# Substitutions in an antibody Fv modeled against a STAS domain-containing protein

Target, a STAS domain-containing protein from Planctomycetaceae: MSTLQCTEPQTSLRVIELLSLPSEEIDAQFRQMEEVEIIDFGHVESVTSWFIASLAKSLLERTSSSPELQIVSTTDQVQRTLTACGLSEFIN

Starting Fv, with heavy (HC) and light (LC) chains each numbered sequentially: VH: QVQLVQSGAEVKKPGASVKVSCKASGYTFTSYFMHWVRQAPGQGLEWMGNILLFFGFANYAEKFKNRVTMTRDTSISTAYMELSRLRSDDTAVYYCARNNIDISLLYWGQGTLVTVSS VL: DIVMTQSPLSLPVTPGEPASISCRSSQNLDTRNGNKKLEWYLQKPGQSPQLLIYKASNRASGVPDRFSGSGSGTDFTLKISRVEAEDVGVYYCFQSRRKQKTFGQGTKVEIK

Computed backbone of the complex, before any changes:
Amino acid sequence: MSTLQCTEPQTSLRVIELLSLPSEEIDAQFRQMEEVEIIDFGHVESVTSWFIASLAKSLLERTSSSPELQIVSTTDQVQRTLTACGLSEFIN
Amino acid sequence: QVQLVQSGAEVKKPGASVKVSCKASGYTFTSYFMHWVRQAPGQGLEWMGNILLFFGFANYAEKFKNRVTMTRDTSISTAYMELSRLRSDDTAVYYCARNNIDISLLYWGQGTLVTVSS
Amino acid sequence: DIVMTQSPLSLPVTPGEPASISCRSSQNLDTRNGNKKLEWYLQKPGQSPQLLIYKASNRASGVPDRFSGSGSGTDFTLKISRVEAEDVGVYYCFQSRRKQKTFGQGTKVEIK
């Protein structure tokens, strides 16, 4: 599997797919998101505070070698939730 | 109307700990990061870390990570910074500062002088 | 950590004259969407610091238009078109591009 400069975002994480997983597996995915550039909230109407806490902890643990991360495709309700939790700077 | 009011000056001996408080008013406390910044006498500003107030998750400057703890009590809208194993070169004014979406250090507390002397 | 280097460190000025302060970062401060994670702060004598400029070039609310910021990448500049007595103090650049935030050393602006 080769990665090229012209390839679209090299890694994105689709939240709708995560929401079907057990919480332990969601945590594992977040611990492995060093190279994730996009957190995509497409088709997601709401999330639990636990989910946002797990995401927030992972965002804060990213190193300087991690690429810039953006949260995209948020509904107004998801945006309000992220904003209430202090994460609005990550929304694109 | 946004205000950050810090606890009063403290005098400590080397080896002790200090806990500075920062009480917030005029806004929804938990929707922000709180940063802590210090300034030794005659010196520049030094970033110590921040805390995501909703969850209490902190990120510490490497220099301080083994000696600093940042916490909050959301029921009284107050953030705390505790520095342990104090040395004379920890003598400084300690500031809290709150972010917004675009700005890291938008509102500042009045500062808390901590003097460490033997 | 990103090292932020200011020049000059001391800047005596005559009121009415322009002033210019340089800030260089050891790493690129631009984000993919074009934002620049560079801020300027002023600490007047005896006061807490206050925000002047965010995203390299945006003036904060209430900041006079004689202050302007510019730059991208690793090189940034703060300019004061006509220095007034109330502008004395220490100016700091600050990067928020990385998790480990850092200030420049400060530039002390004084009236001659």

All structures and effects on binding described here were computed, and none was tested experimentally.

## Round 1

HC T30N + HC Y32M + LC R32K was predicted to make the binder far less potent than the starting design, which remained the reference. HC T30 and Y32, in CDR-H1, had only grazed the target around G86, whereas LC R32, in CDR-L1, had formed a salt bridge with target E37. The variant could not be placed reliably on the target, so the loss could not be traced to any one substitution.

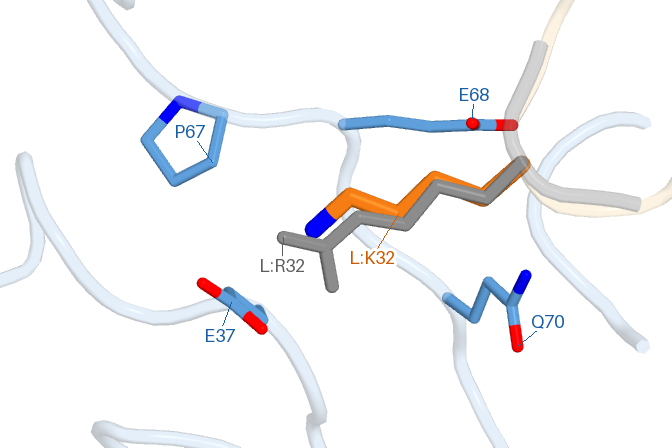
LC R32K laid onto the earlier pose near target E37, P67, E68 and Q70, with the old side chain gray, the new one orange and target residues blue. Here and below, any dashes link polar atoms that lie close in one sampled model; the text follows the consensus of the predictions, so the two can differ.

## Round 2

According to the model, HC L52S likely diminished binding. In CDR-H2, the leucine had rested against target L60, G86 and L87. Serine made no lasting contact, and the binder adopted a different pose. A small polar side chain probably could not replace leucine's fit against this nonpolar patch, and the reference was kept.

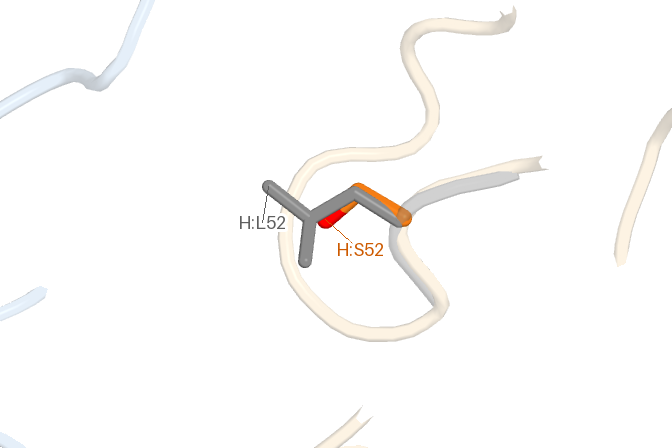
HC L52S, with the old binder laid onto the new pose and no target residue close enough to be drawn.

## Round 3

When HC I101K was modeled, the complex was stabilized, and the variant became the reference. The CDR-H3 isoleucine had simply leaned against target S88. Lysine kept that contact and added hydrogen bonds to the backbone of target S88 and I91. Its long side chain ends in a hydrogen-bond donor, which plausibly suited the carbonyl groups where this helix gives way to a loop.

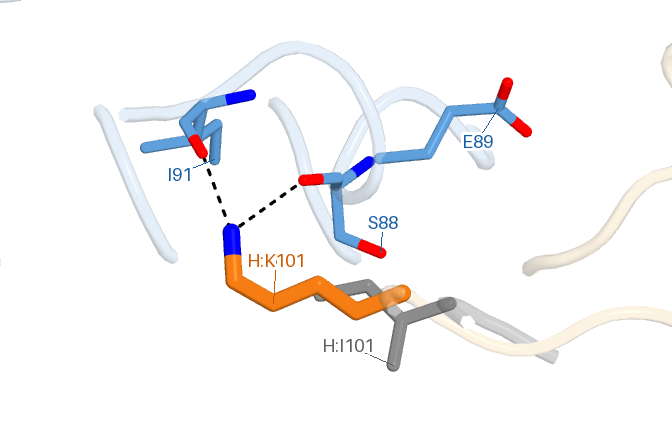
HC I101K with target S88, E89 and I91.

## Round 4

LC N35K was expected to leave the binder about as potent as the reference. This CDR-L1 asparagine had made no persistent contact, and lysine only brushed target I91 and N92. A salt bridge appeared between LC K37 and target E68 without evident benefit, and the substitution was not retained.

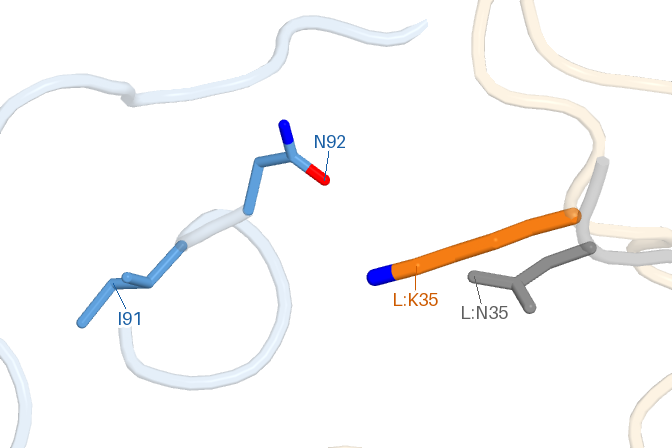
LC N35K with target I91 and N92.

## Round 5

The model indicated that LC G34R + LC N35K + LC R97Q likely enhanced binding, and all three were carried forward. Where glycine had offered no contact, LC R34 lay along target E68, L69 and Q70, forming a salt bridge with E68 and a hydrogen bond to the L69 backbone. LC K35 lightly touched E68. In CDR-L3, LC Q97 replaced the former arginine's salt bridge to E68 with a hydrogen bond and close packing. Elsewhere, LC K37 paired with target E89, and LC N33 lost a hydrogen bond to target N92.

The new arginine was a plausible contributor, given the acidic partner it reached, but it was not tested alone.

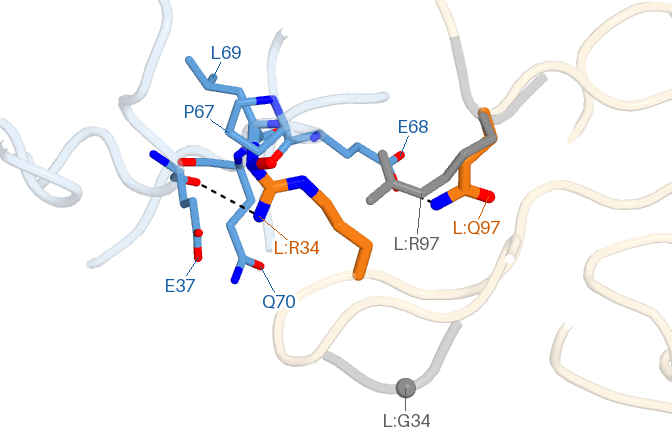
LC G34R and LC R97Q with target E37, P67, E68, L69 and Q70, the old binder laid onto the new pose.

## Round 6

Modeling LC Q97N left the stability of the complex essentially unchanged. Asparagine, shorter by a methylene group, lost the glutamine's hydrogen bond to target E68 and kept only marginal contact. That bond therefore seemed to contribute little. The reference retained glutamine.

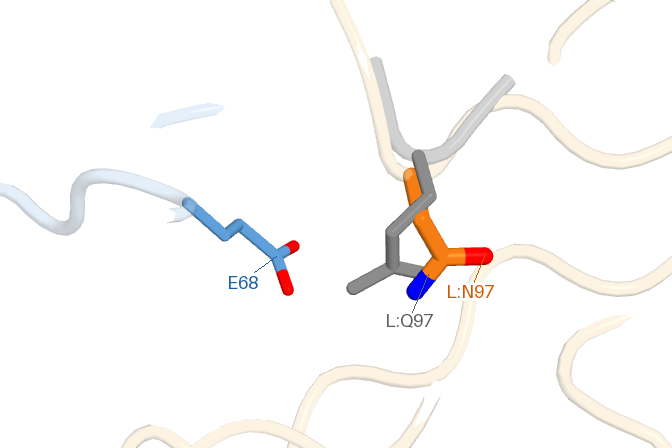
LC Q97N with target E68.

## Round 7

HC F54I gave a predicted potency similar to that of the reference and was not adopted. The CDR-H2 phenylalanine had covered target A84 and C85 at the end of a helix, while isoleucine kept only C85. An aromatic ring appeared dispensable against these small side chains.

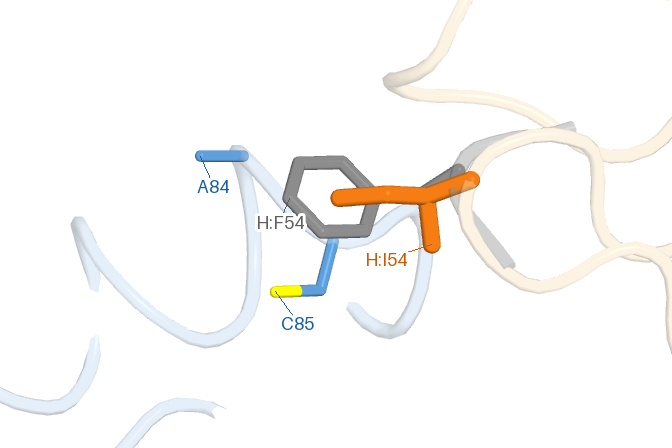
HC F54I with target A84 and C85.

## Round 8

By the model's estimate, HC F54Y likely had little effect on binding. Tyrosine met target A84 and C85 as phenylalanine had, and its hydroxyl gained no hydrogen bond. Added contact between LC R32 and target E37 brought no evident advantage. HC position 54 thus seemed tolerant of different bulky side chains, and the reference stood.

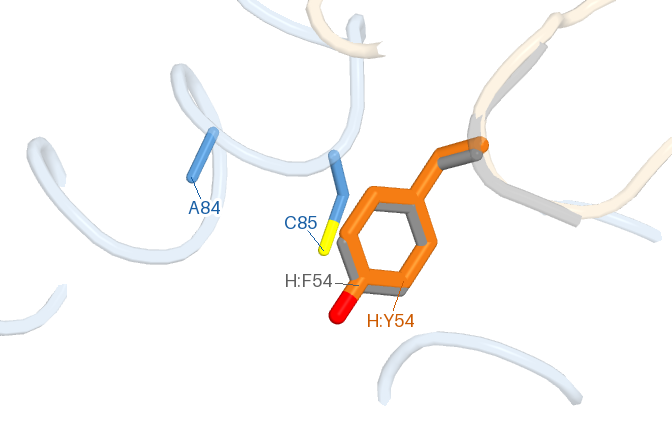
HC F54Y with target A84 and C85.

## Round 9

With HC K101R, the modeled complex was about as stable as before. Arginine lay against target S88 and I91 and preserved the hydrogen bond to the I91 backbone, though not that to S88. LC R32 also reached target Q10. Either long, basic donor apparently suited HC position 101, and lysine was kept.

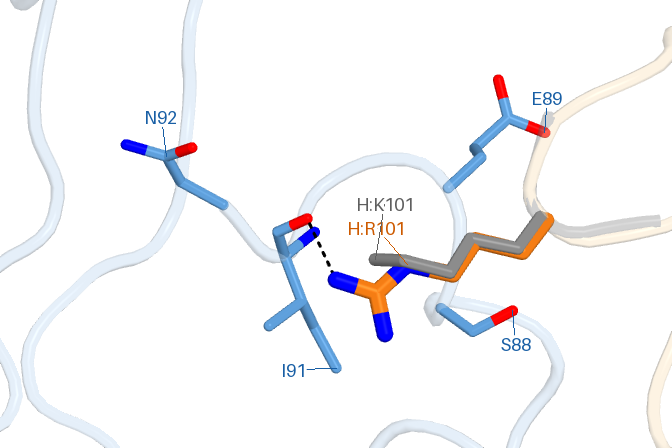
HC K101R with target S88, E89, I91 and N92.

## Round 10

HC L52M was predicted to render the binder much less potent than the reference and was discarded. Leucine had contacted target G86 and L87, whereas methionine lay against A56, L60 and L87. HC F33 lost contact with target E89 and F90, while LC R98 gained contact with target S64. The contacts did not readily explain so large a loss. Taken with HC L52S, the result suggested that leucine's branched shape mattered as well as its hydrophobicity.

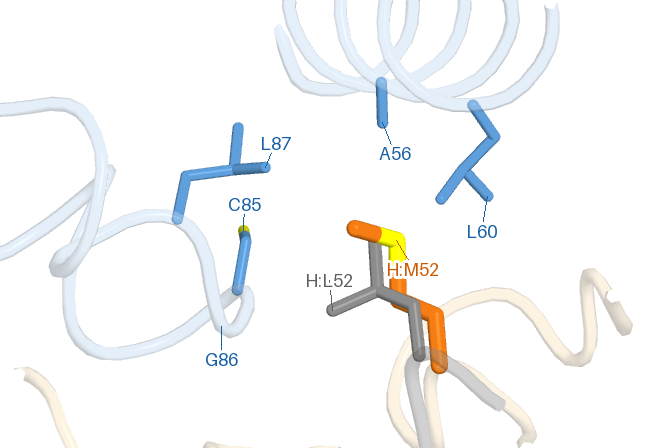
HC L52M with target A56, L60, C85, G86 and L87.

## Round 11

In the model, HC Y32Q + HC F55V + LC N33S likely diminished binding severely, so the reference was kept. HC F55, in CDR-H2, had spanned target I52, A53, A56 and C85. HC Y32 had only skimmed target G86, and the LC N33 backbone had hydrogen-bonded to target Q70. No dependable pose emerged for the variant. Valine may have been too small to cover the helical surface under the phenylalanine, but the other substitutions could also have been responsible.

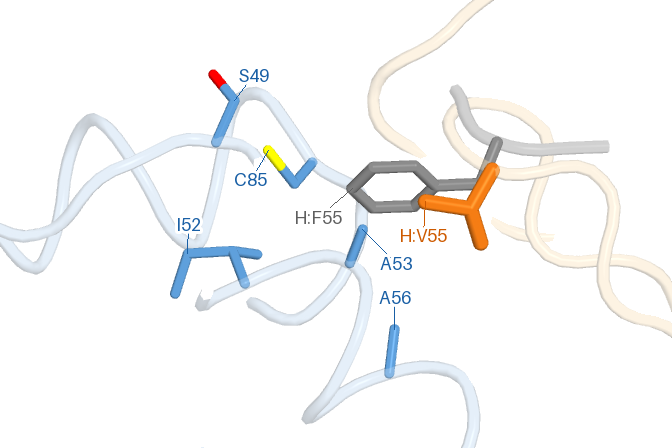
HC F55V with target S49, I52, A53, A56 and C85.

## Round 12

When HC L52I + LC R34A + LC Q97N was modeled, the complex was destabilized, and the set was not retained. HC I52 kept contact with target L87 but lost G86. LC A34 gave up all of the arginine's interactions with target E68, L69 and Q70, and LC N97 again scarcely reached E68. Because LC Q97N alone had been roughly neutral, the other two substitutions were the likelier causes, although their shares could not be separated.

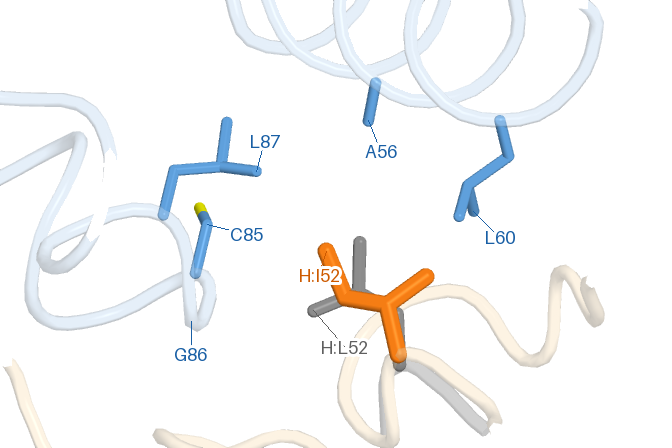
HC L52I with target A56, L60, C85, G86 and L87.

## Round 13

LC R98P was expected to make the binder more potent, and the variant became the reference. The CDR-L3 arginine had made only glancing contact with target S64 and S66, whereas proline sat against T63 in the same target loop. LC R32 gained a salt bridge with target E35, a hydrogen bond to the S65 backbone and contact with S66. Meanwhile, HC F33 lost target E89 and F90, and HC L52 lost target L87. Proline restricts the backbone and may have helped seat the LC loops, so part of the benefit was probably indirect.

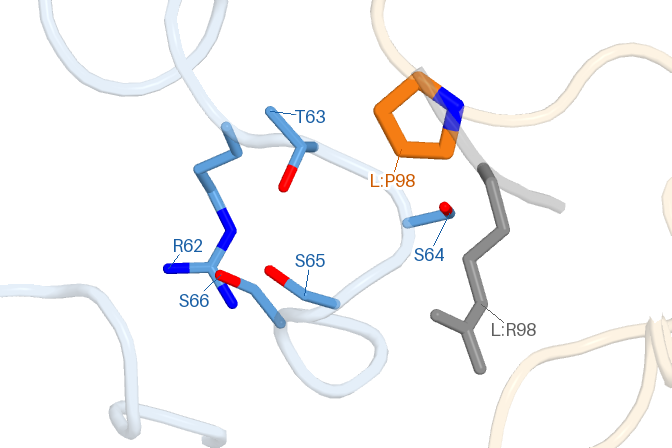
LC R98P with target R62, T63, S64, S65 and S66.

## Round 14

Judging from the model, HC K101R + LC R32K + LC P98R likely weakened binding, and the reference was unchanged. LC R32 had engaged target E35 and the loop from S65 to E68, but lysine paired with E37 instead. Restoring LC R98 exchanged the contact with target T63 for a faint one with S64, and HC R101 hydrogen-bonded to the backbone of target I91 but not S88. LC R34 also lost its hold on target S66 and E68, while HC N99 and LC K37 gained polar contacts with target E89. As HC K101R had earlier been neutral, the LC substitutions probably accounted for the decline.

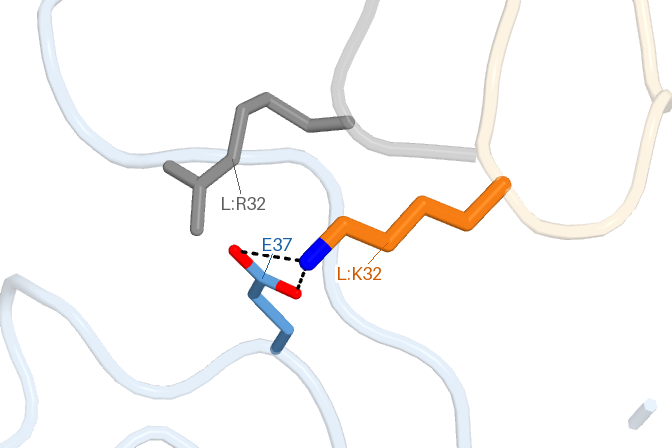
LC R32K with target E37, the old binder laid onto the new pose.

## Round 15

Modeling LC R32N + LC Q97L + LC P98L gave a less stable complex, and none of these was carried forward. LC N32 hydrogen-bonded to target E37 in place of the arginine's salt bridge and loop contacts. LC L97 only grazed target E68, where glutamine had rested against S64, and LC L98 met S64 rather than T63. LC R34 again released target S66 and E68, and LC K99 traded its salt bridge with target E61 for a hydrogen bond to the L60 backbone. New HC contacts with target E89 apparently did not compensate.

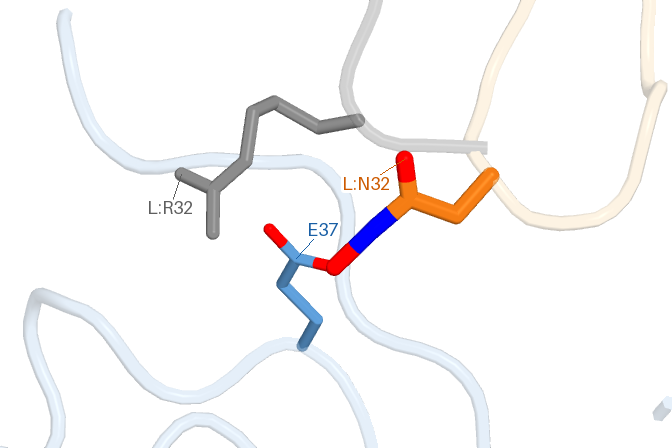
LC R32N with target E37, the old binder laid onto the new pose.

## Round 16

LC R32M was predicted to leave the binder less potent than the reference, which was retained. Methionine touched target P67 but lost the salt bridge with E35 and the hydrogen bonds to the S65 and E68 backbone. LC P98 also left target T63, although hydrogen bonds appeared elsewhere, to target R62, S64 and E89. This substitution isolated LC position 32 and suggested that a long side chain was insufficient without arginine's charged, hydrogen-bonding tip.

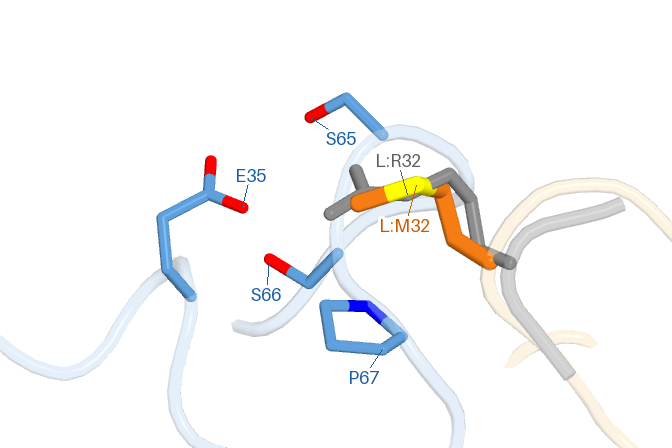
LC R32M with target E35, S65, S66 and P67.

## Round 17

The model suggested that HC F57V + LC R32V + LC R34N greatly diminished binding, and the reference was kept. HC F57, in CDR-H2, had covered target A56, K57 and L60, whereas valine reached only L60. LC V32 lay against target E68 and Q70 without the arginine's polar bonds. LC N34 made no sustained contact, forfeiting hydrogen bonds to the backbone of target T63 and S66. HC L52 and F55 also lost target L60 and A56, respectively. Weakening the helix and loop contacts together may have explained the size of the loss.

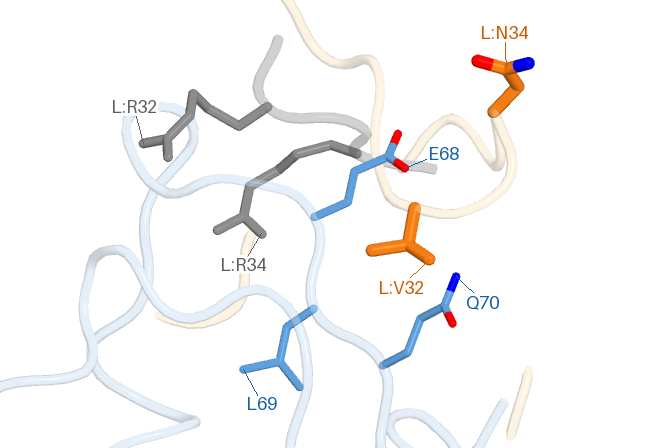
LC R32V and LC R34N with target E68, L69 and Q70, the old binder laid onto the new pose.

## Final design and target preferences

The best design, from round 13, carried HC I101K + LC G34R + LC N35K + LC R97Q + LC R98P. It had a confidently modeled interface and was predicted to bind far better than the starting Fv.

Final sequence: VH: QVQLVQSGAEVKKPGASVKVSCKASGYTFTSYFMHWVRQAPGQGLEWMGNILLFFGFANYAEKFKNRVTMTRDTSISTAYMELSRLRSDDTAVYYCARNNKDISLLYWGQGTLVTVSS VL: DIVMTQSPLSLPVTPGEPASISCRSSQNLDTRNRKKKLEWYLQKPGQSPQLLIYKASNRASGVPDRFSGSGSGTDFTLKISRVEAEDVGVYYCFQSQPKQKTFGQGTKVEIK

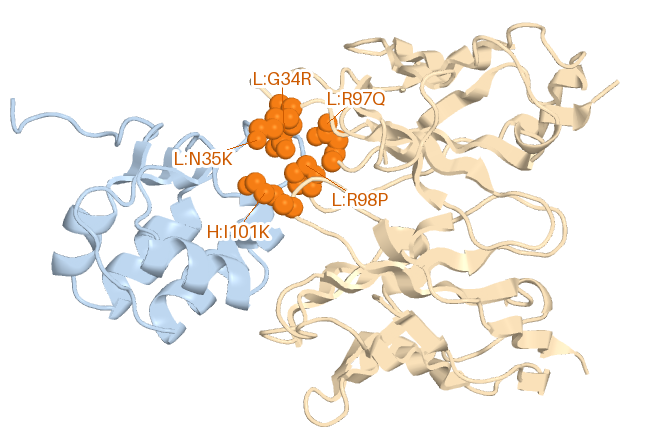
The whole final complex, with the target pale blue, the binder pale orange and side chains that differ from the start as orange spheres.

On the target's helical surface, from I52 to L60 and around A84 and C85, the predictions favored large nonpolar side chains. These were supplied by HC F33, L52, F54, F55 and F57. HC position 52 preferred leucine, whereas position 54 also accepted isoleucine or tyrosine. Support for HC F55 and F57 came only from their contacts and from combined substitutions.

At the target's exposed backbone and acidic residues, the predictions favored long, basic donors. Lysine or arginine at HC position 101 suited the backbone around target S88 and I91. LC R32 engaged target E35 and the S65–E68 loop, LC R34 bonded to the backbone of target T63 and S66, and LC K99 paired with target E61. Positive charge did not help everywhere: proline was preferred to arginine at LC position 98, beside target T63, and LC N35K alone made little difference.

The predictions argued against serine or methionine at HC position 52 and against replacing LC R32. More tentatively, they disfavored shortening LC R34 or exchanging HC F55 or F57 for valine.